A phenylalanine in a loop of the target, a WYL domain-containing protein from Chitinimonas taiwanensis, lay at the center of the site, surrounded by side chains from a 92-residue helical minibinder. All structures and binding changes described here were computed, and none was measured in the lab.

Target sequence: MPRIDVRRIALFGRYLEFDQVLQRITYREVWVLGVKITRCWHYDQVKELVYPKNIDRLEWIVFLFHDGKMLKLEARNFFISEVLELANEYMPNAPSRQVRSAIEVYQYDED

Starting binder sequence: GINPLLYAYVERAYADALMRARREYEEARRRGERLTPREGNRRIMIRARQILINELPVDPEELLEIFRRAEPDMDEETYRILREAAERRRRQ

Co-folded model of the target and the binder:
Amino acid sequence: MPRIDVRRIALFGRYLEFDQVLQRITYREVWVLGVKITRCWHYDQVKELVYPKNIDRLEWIVFLFHDGKMLKLEARNFFISEVLELANEYMPNAPSRQVRSAIEVYQYDED
Amino acid sequence: GINPLLYAYVERAYADALMRARREYEEARRRGERLTPREGNRRIMIRARQILINELPVDPEELLEIFRRAEPDMDEETYRILREAAERRRRQ
């Protein structure tokens, strides 16, 4: 299927957008009074994608940024397999790390 | 406008319904259901919203309004399916 310039995914009030032209991720939360949160990152700000070792049970993914901040997405809000597919398509050079549990991500980020 | 407390209640219930719909789909897949990943995810999404329409003690019309507010990009076919579910509940 041909790649398009902008791809957006969402389930309920939270969405993620990949922009090939701007090389940018946008995360947005929509609430009853309008847009609550908008956060943007260039692809080169992504240090690492972290997700579970068992890819048959992709329940979360973390975008870890070079400044130590992170974006955590969970299966109750996103189809994590689609997030990973889009990240691989739009950010093919981003490194990834698979872990056994979410604690291993948090241990790295607590300091 | 939409009541903020109702919106928050529906948002929480939707997350739970999504997990239930995913479990139902995984069980169906183990029994031989064959869908592409995209088709499966769409089925899970629609089922979760149907669960809310059928089970939450909320007027189906208010639920549809909340779904549109939370997901303004919802395609017309999906919305039509959900509206049919709401109409069926009202006739019961």

That phenylalanine, F12, was contacted by the binder's Y7, V10, E11 and Y14 in helix 1, and by F67 and A70 in helix 3. Helix 2 covered the target's L11 and F79, while the binder's N-terminal residues lay against the target's W31 and V32. Each round tested a variant of the best design so far, called the working design.

The first round substituted E to V at position 71, in the binder loop after helix 3, where the glutamate only grazed the target's L11. The modelled interface improved, and V71 was kept. Valine lightly touched both L11 and F12, and the binder's N41 gained packing against the target's E82. A small nonpolar group probably suited this hydrophobic edge better than a carboxylate, which is costly to shield from water.

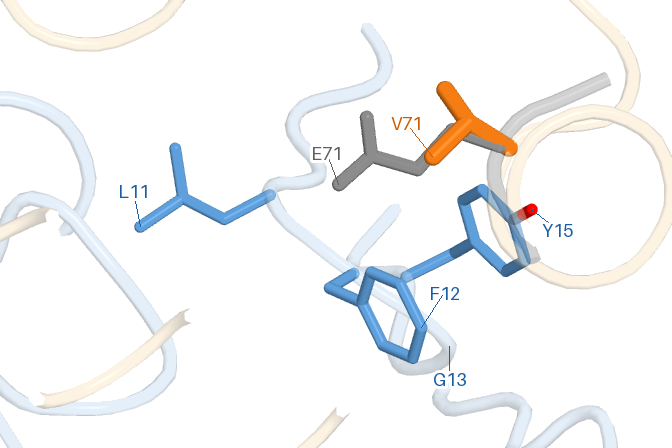
E to V at position 71 near target L11, F12, G13 and Y15, with the old side chain gray, the new one orange and target residues blue. In every panel, a dashed line is a polar contact in that particular model; the text counts only contacts that most of the models share.

Next came M to F at position 45 in helix 2, where methionine packed against the target's L11 and F79. The variant was predicted to bind far worse and was dropped. The model could not place it with confidence, so its contacts were unknown. A rigid ring may not have fitted a space to which flexible methionine could adapt.

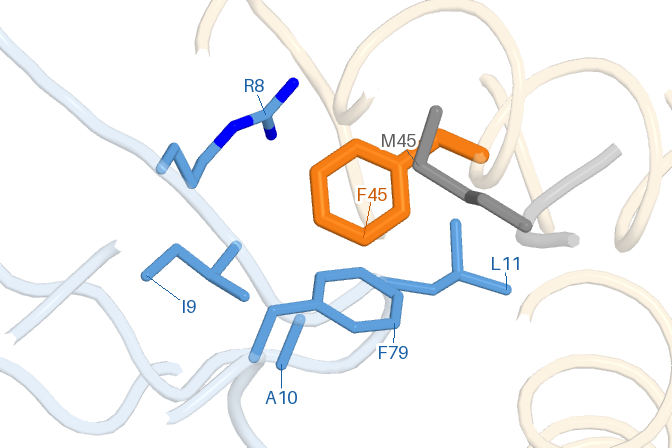
M to F at position 45, with target R8, I9, A10, L11 and F79.

Round 3 tried V to W at position 71, replacing the valine that brushed the target's L11 and F12. This was predicted to be strongly deleterious, and valine stayed. No reliable binding arrangement emerged. Hydrophobicity alone was evidently insufficient here, and the indole was probably too bulky.

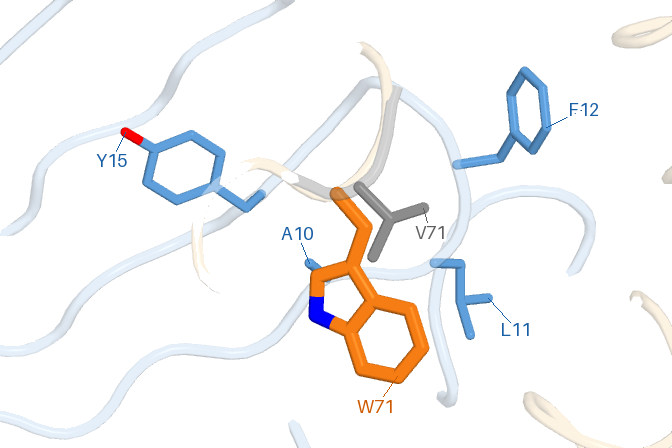
V to W at position 71, with target A10, L11, F12 and Y15.

In round 4, the substitution was R to L at position 69 in helix 3. The arginine packed against the target's V30 and hydrogen-bonded to the backbone of V32. The change was predicted to be beneficial, and L69 joined the working design. Leucine gave up the hydrogen bond but packed against both valines, suggesting that a close aliphatic fit mattered more on this patch.

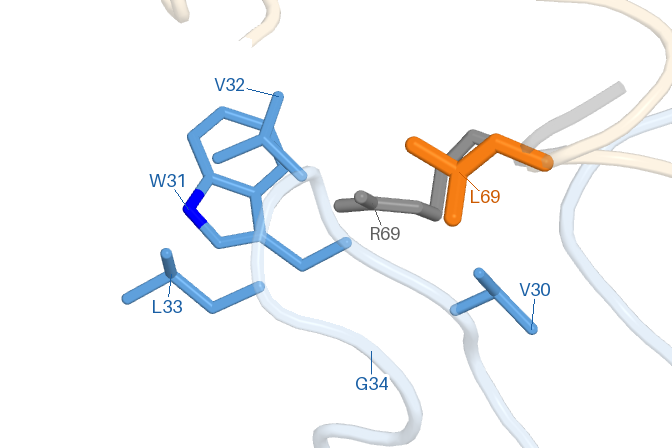
R to L at position 69, with target V30, W31, V32, L33 and G34.

Round 5 revisited M to F at position 45, the methionine resting on the target's L11 and F79, now with L69 present. The modelled interface deteriorated sharply, so methionine remained. Again the complex was too uncertain to interpret, and the leucine in helix 3 had not made the ring acceptable.

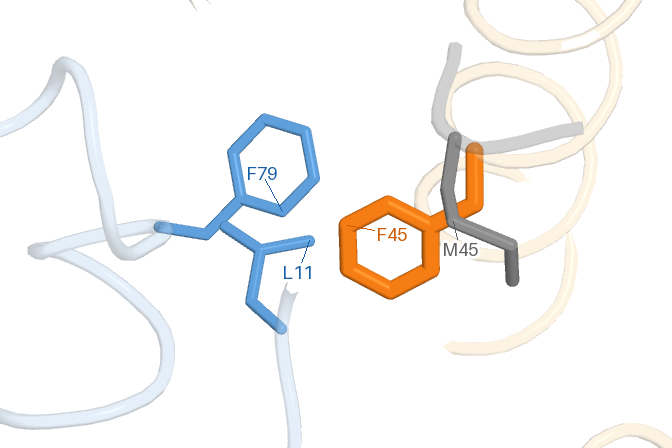
M to F at position 45, with target L11 and F79.

Round 6 made D to Y at position 73, a loop aspartate that formed a salt bridge with the target's R8. The substitution was predicted to be neutral and was not adopted. Tyrosine packed against the target's R8 and Y15, while the binder's R22 lost its packing on the target's A75. The new packing may have roughly offset what was lost.

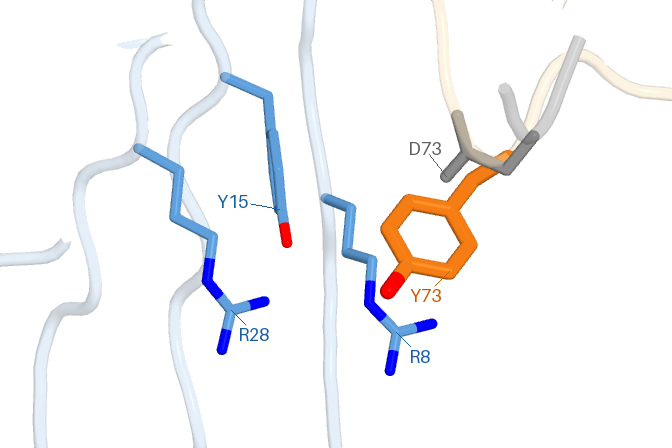
D to Y at position 73, with target R8, Y15 and R28.

Round 7 combined M to A at position 19 in helix 1 with E to T at position 62 in helix 3. Neither original residue touched the target consistently. The pair was predicted to bind better, and both were carried forward. The new residues made no stable contact either, and the binder's R22 lost its packing on the target's A75. The contacts did not explain the gain, and neither substitution could be credited alone.

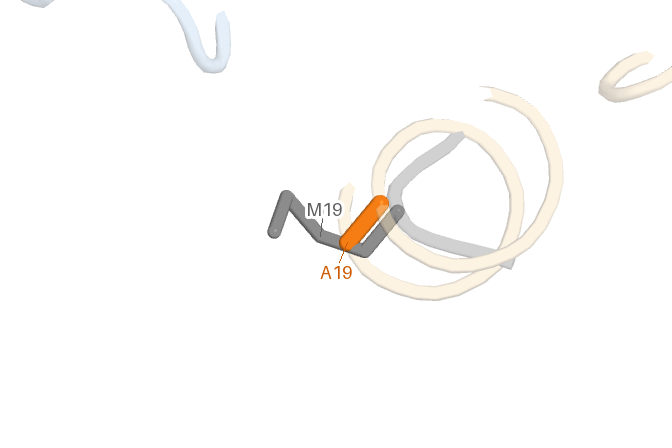
M to A at position 19, with no target residue near enough to draw.

Round 8 introduced L to Y at position 69, where leucine lay against the target's V30 and V32. The modelled interface deteriorated, and leucine was retained. Tyrosine packed against V30, W31 and V32 and hydrogen-bonded to the backbone of the latter two, but the binder's Y7 lost its packing on W31. The larger ring may have disturbed that neighboring contact. As with arginine, bonding to the backbone did not make a residue preferable to leucine.

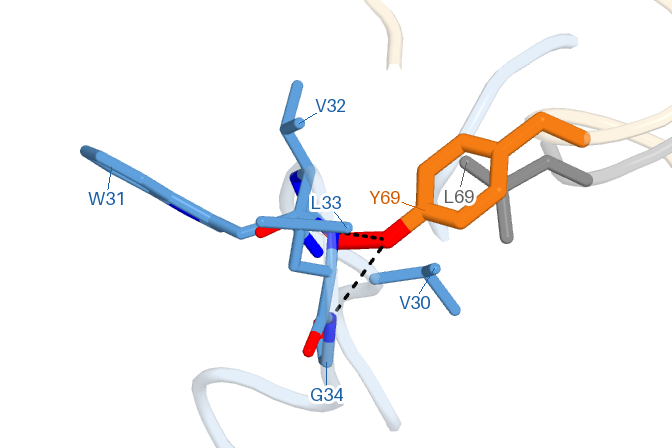
L to Y at position 69, with target V30, W31, V32, L33 and G34.

In round 9, M to F at position 45 was tested with A19 and T62 in place, replacing the methionine that bridged the target's L11 and F79. It was once more predicted to bind far worse and was discarded. The binder's placement was again uncertain. The same result in different backgrounds pointed to a local problem with the ring.

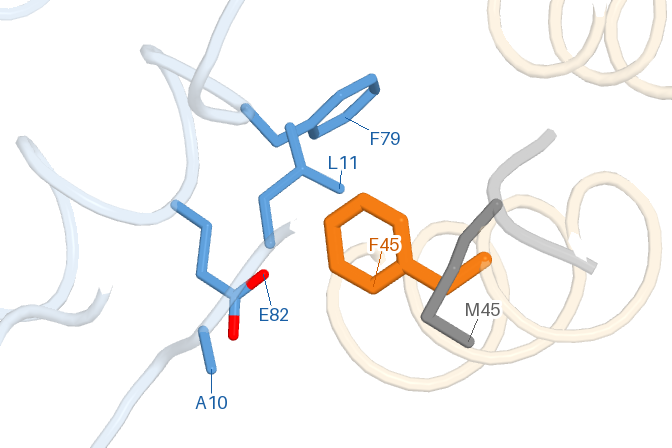
M to F at position 45, with target A10, L11, F79 and E82.

Round 10 paired I to T at position 2 with F to K at position 67. The isoleucine, in the N-terminal loop, packed against the target's V32, and the phenylalanine against its F12. Together the substitutions were predicted to be strongly deleterious, and neither was kept. The model settled on no dependable complex. Both put polar groups at hydrophobic contacts, so either or both could have been responsible.

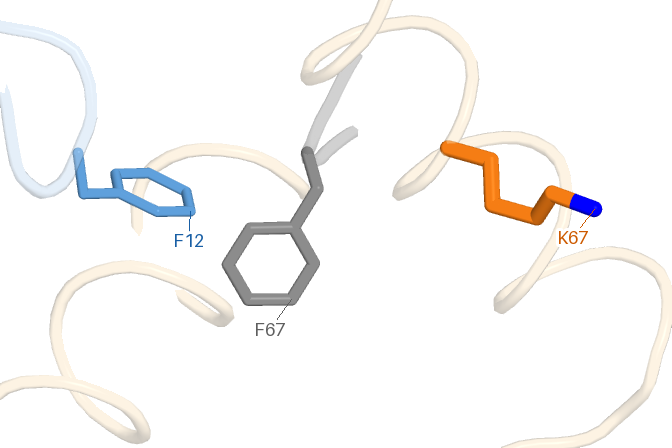
F to K at position 67 beside target F12, with the variant laid onto the earlier design's pose.

Round 11 tested F to L at position 67 alone, replacing the helix 3 ring that rested on the target's F12. Predicted binding was essentially unchanged, and phenylalanine stayed. Leucine also packed against F12, suggesting that this contact needed nonpolar surface but not necessarily an aromatic ring.

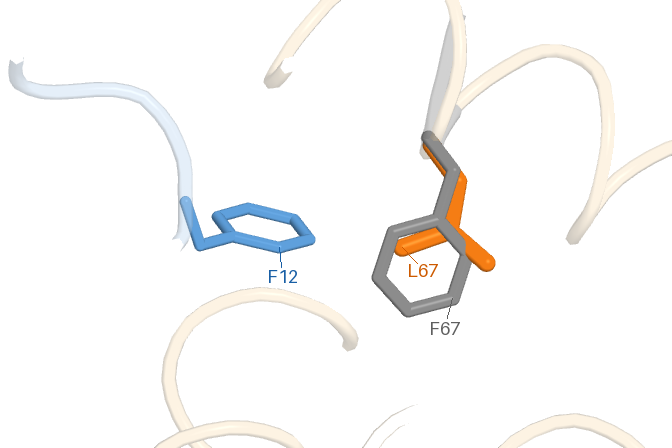
F to L at position 67, with target F12.

The substitution in round 12 was Y to L at position 14, where the helix 1 tyrosine covered the target's L11 and F12. This variant was predicted to bind worse and was set aside. Leucine held on to F12 but lost L11, and the binder's R22 no longer packed against the target's F79. The longer, broader tyrosine was probably needed to span both loop residues.

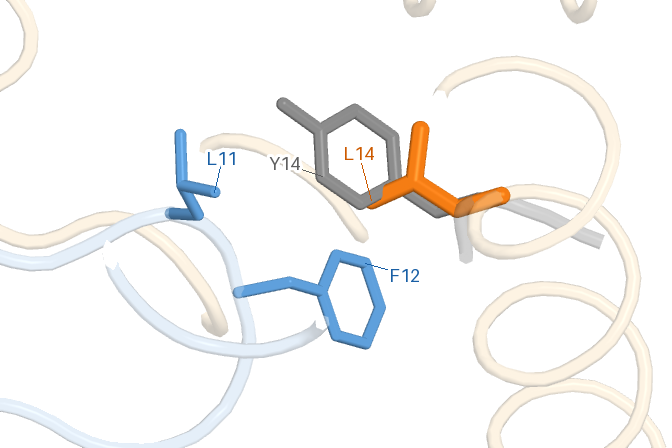
Y to L at position 14, with target L11 and F12.

Round 13 made I to E at position 44, a helix 2 isoleucine packed against the target's F79. The change was predicted to be deleterious, so isoleucine remained. Glutamate scarcely reached F79, and the neighboring M45 of the binder lost its packing on the target's L11. A charge beside the aromatic ring probably loosened this hydrophobic cluster.

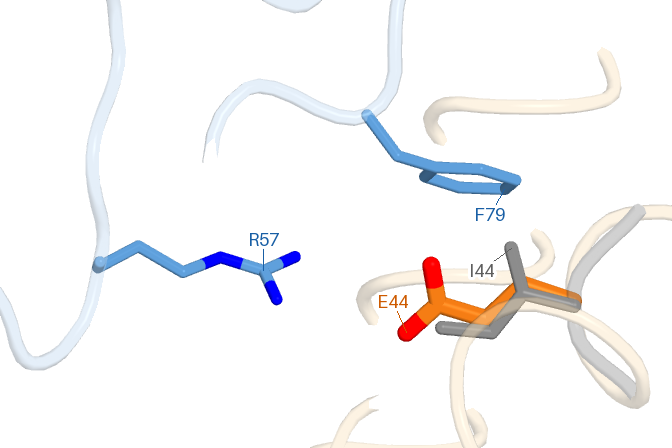
I to E at position 44, with target R57 and F79.

Round 14 tried A to S at position 48, a helix 2 residue with no persistent target contact. The modelled interface improved, and S48 entered the working design. Serine made no lasting contact either, so any effect was presumably indirect, and the contacts left it unexplained.

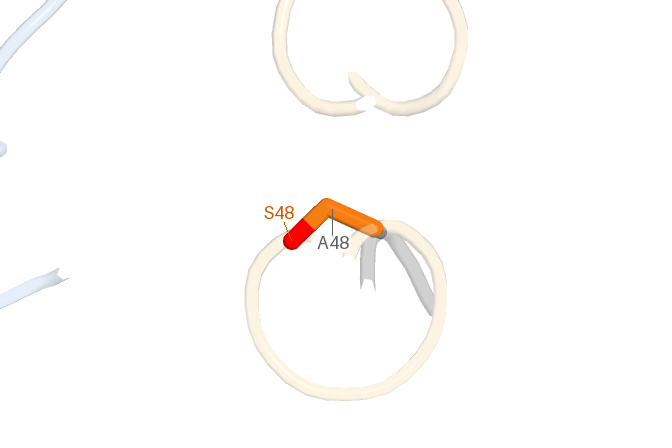
A to S at position 48, with no target residue within drawing range.

Round 15 restored the original residue with V to E at position 71, where valine skimmed the target's L11 and F12. The variant was predicted to bind far worse, and valine was kept. Glutamate lightly touched the target's A10, L11 and Y15 but not F12, and the binder's A70 gained a backbone hydrogen bond to Y15. Taken with the first round and the tryptophan variant, this suggested a preference for a small, uncharged side chain.

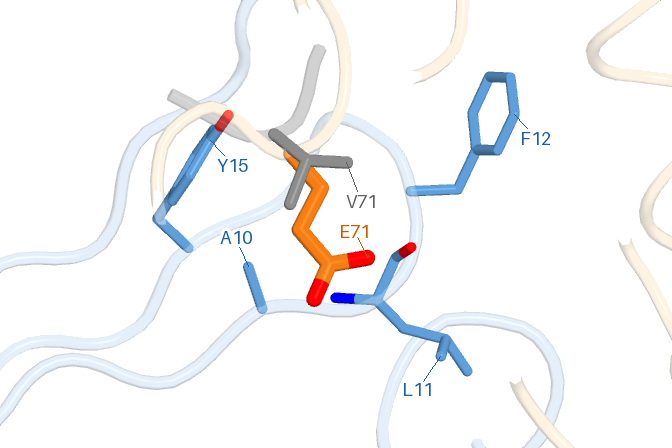
V to E at position 71, with target A10, L11, F12 and Y15.

Round 16 substituted E to V at position 11 in helix 1. This glutamate packed against the target's F12 and, in the starting design, had also formed a salt bridge with its R14. The modelled interface deteriorated greatly, and glutamate stayed. Valine still packed against F12, and the binder's V71 gained packing there, but its Y7 and I66 both lost theirs. The short, branched side chain, which is less suited to helices, may have reshaped the pocket around the ring.

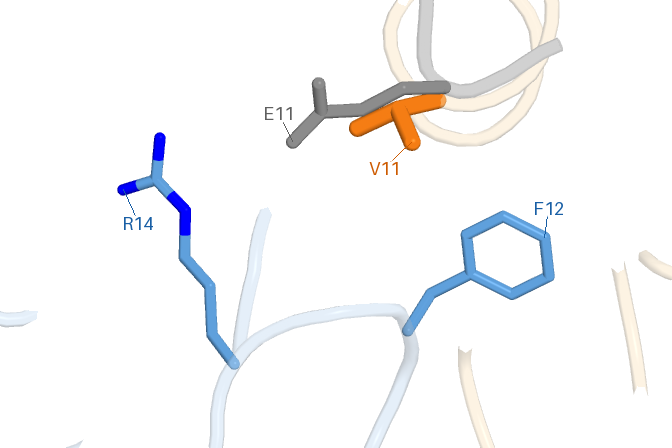
E to V at position 11, with target F12 and R14.

Round 17 made N to S at position 3, in the N-terminal loop, where asparagine only brushed the target's V32. The substitution was predicted to be neutral and was not taken up. Serine made similarly faint contact, as might be expected when exchanging small polar residues at the rim.

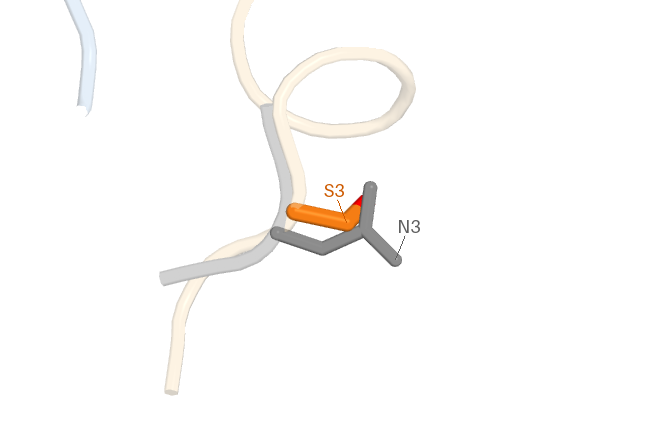
N to S at position 3, with no target residue close enough to be shown.

The best design overall came from round 14 and carried A19, S48, T62, L69 and V71. It was predicted to bind far better than the starting design, with a confidently modelled interface.

Final binder sequence: GINPLLYAYVERAYADALARARREYEEARRRGERLTPREGNRRIMIRSRQILINELPVDPETLLEIFRLAVPDMDEETYRILREAAERRRRQ

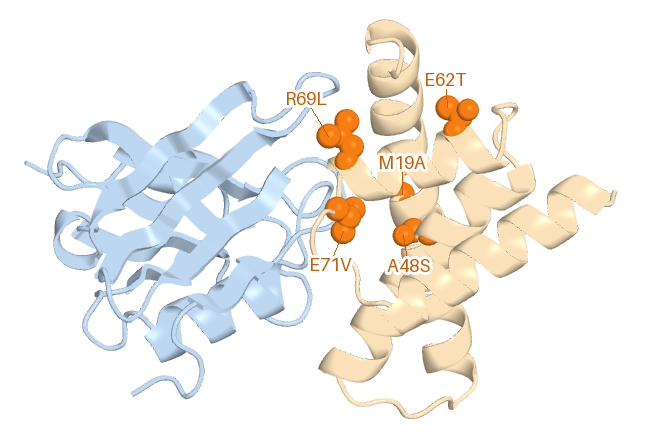
The final complex, with the target pale blue, the binder pale orange and side chains that differ from the start as orange spheres.

For this target, the predictions favored enclosing F12 with the binder's Y7, V10, E11, Y14, I66, F67 and A70. Position 14 did best with a ring that also reached the target's L11, position 11 preferred glutamate to valine, and position 67 accepted phenylalanine or leucine. The target's L11 and F79 favored flexible methionine at position 45, with nonpolar isoleucine at 44 against F79. Its V30 and V32 favored leucine at 69, and the edge of the L11 and F12 loop favored a small hydrophobic residue at 71.

Polar contacts framed this core in the final model. The binder's R22, R49, Y7 and A70 hydrogen-bonded to the target's backbone, N41 bonded to its E82, and D73 paired with its R8, although tyrosine served about as well at 73. The predictions argued against the aromatic rings tried at 45, 69 and 71, against glutamate at 44 or 71, and against making positions 2 and 67 polar together. Well-fitted side chains counted for more than added bulk or extra hydrogen bonds.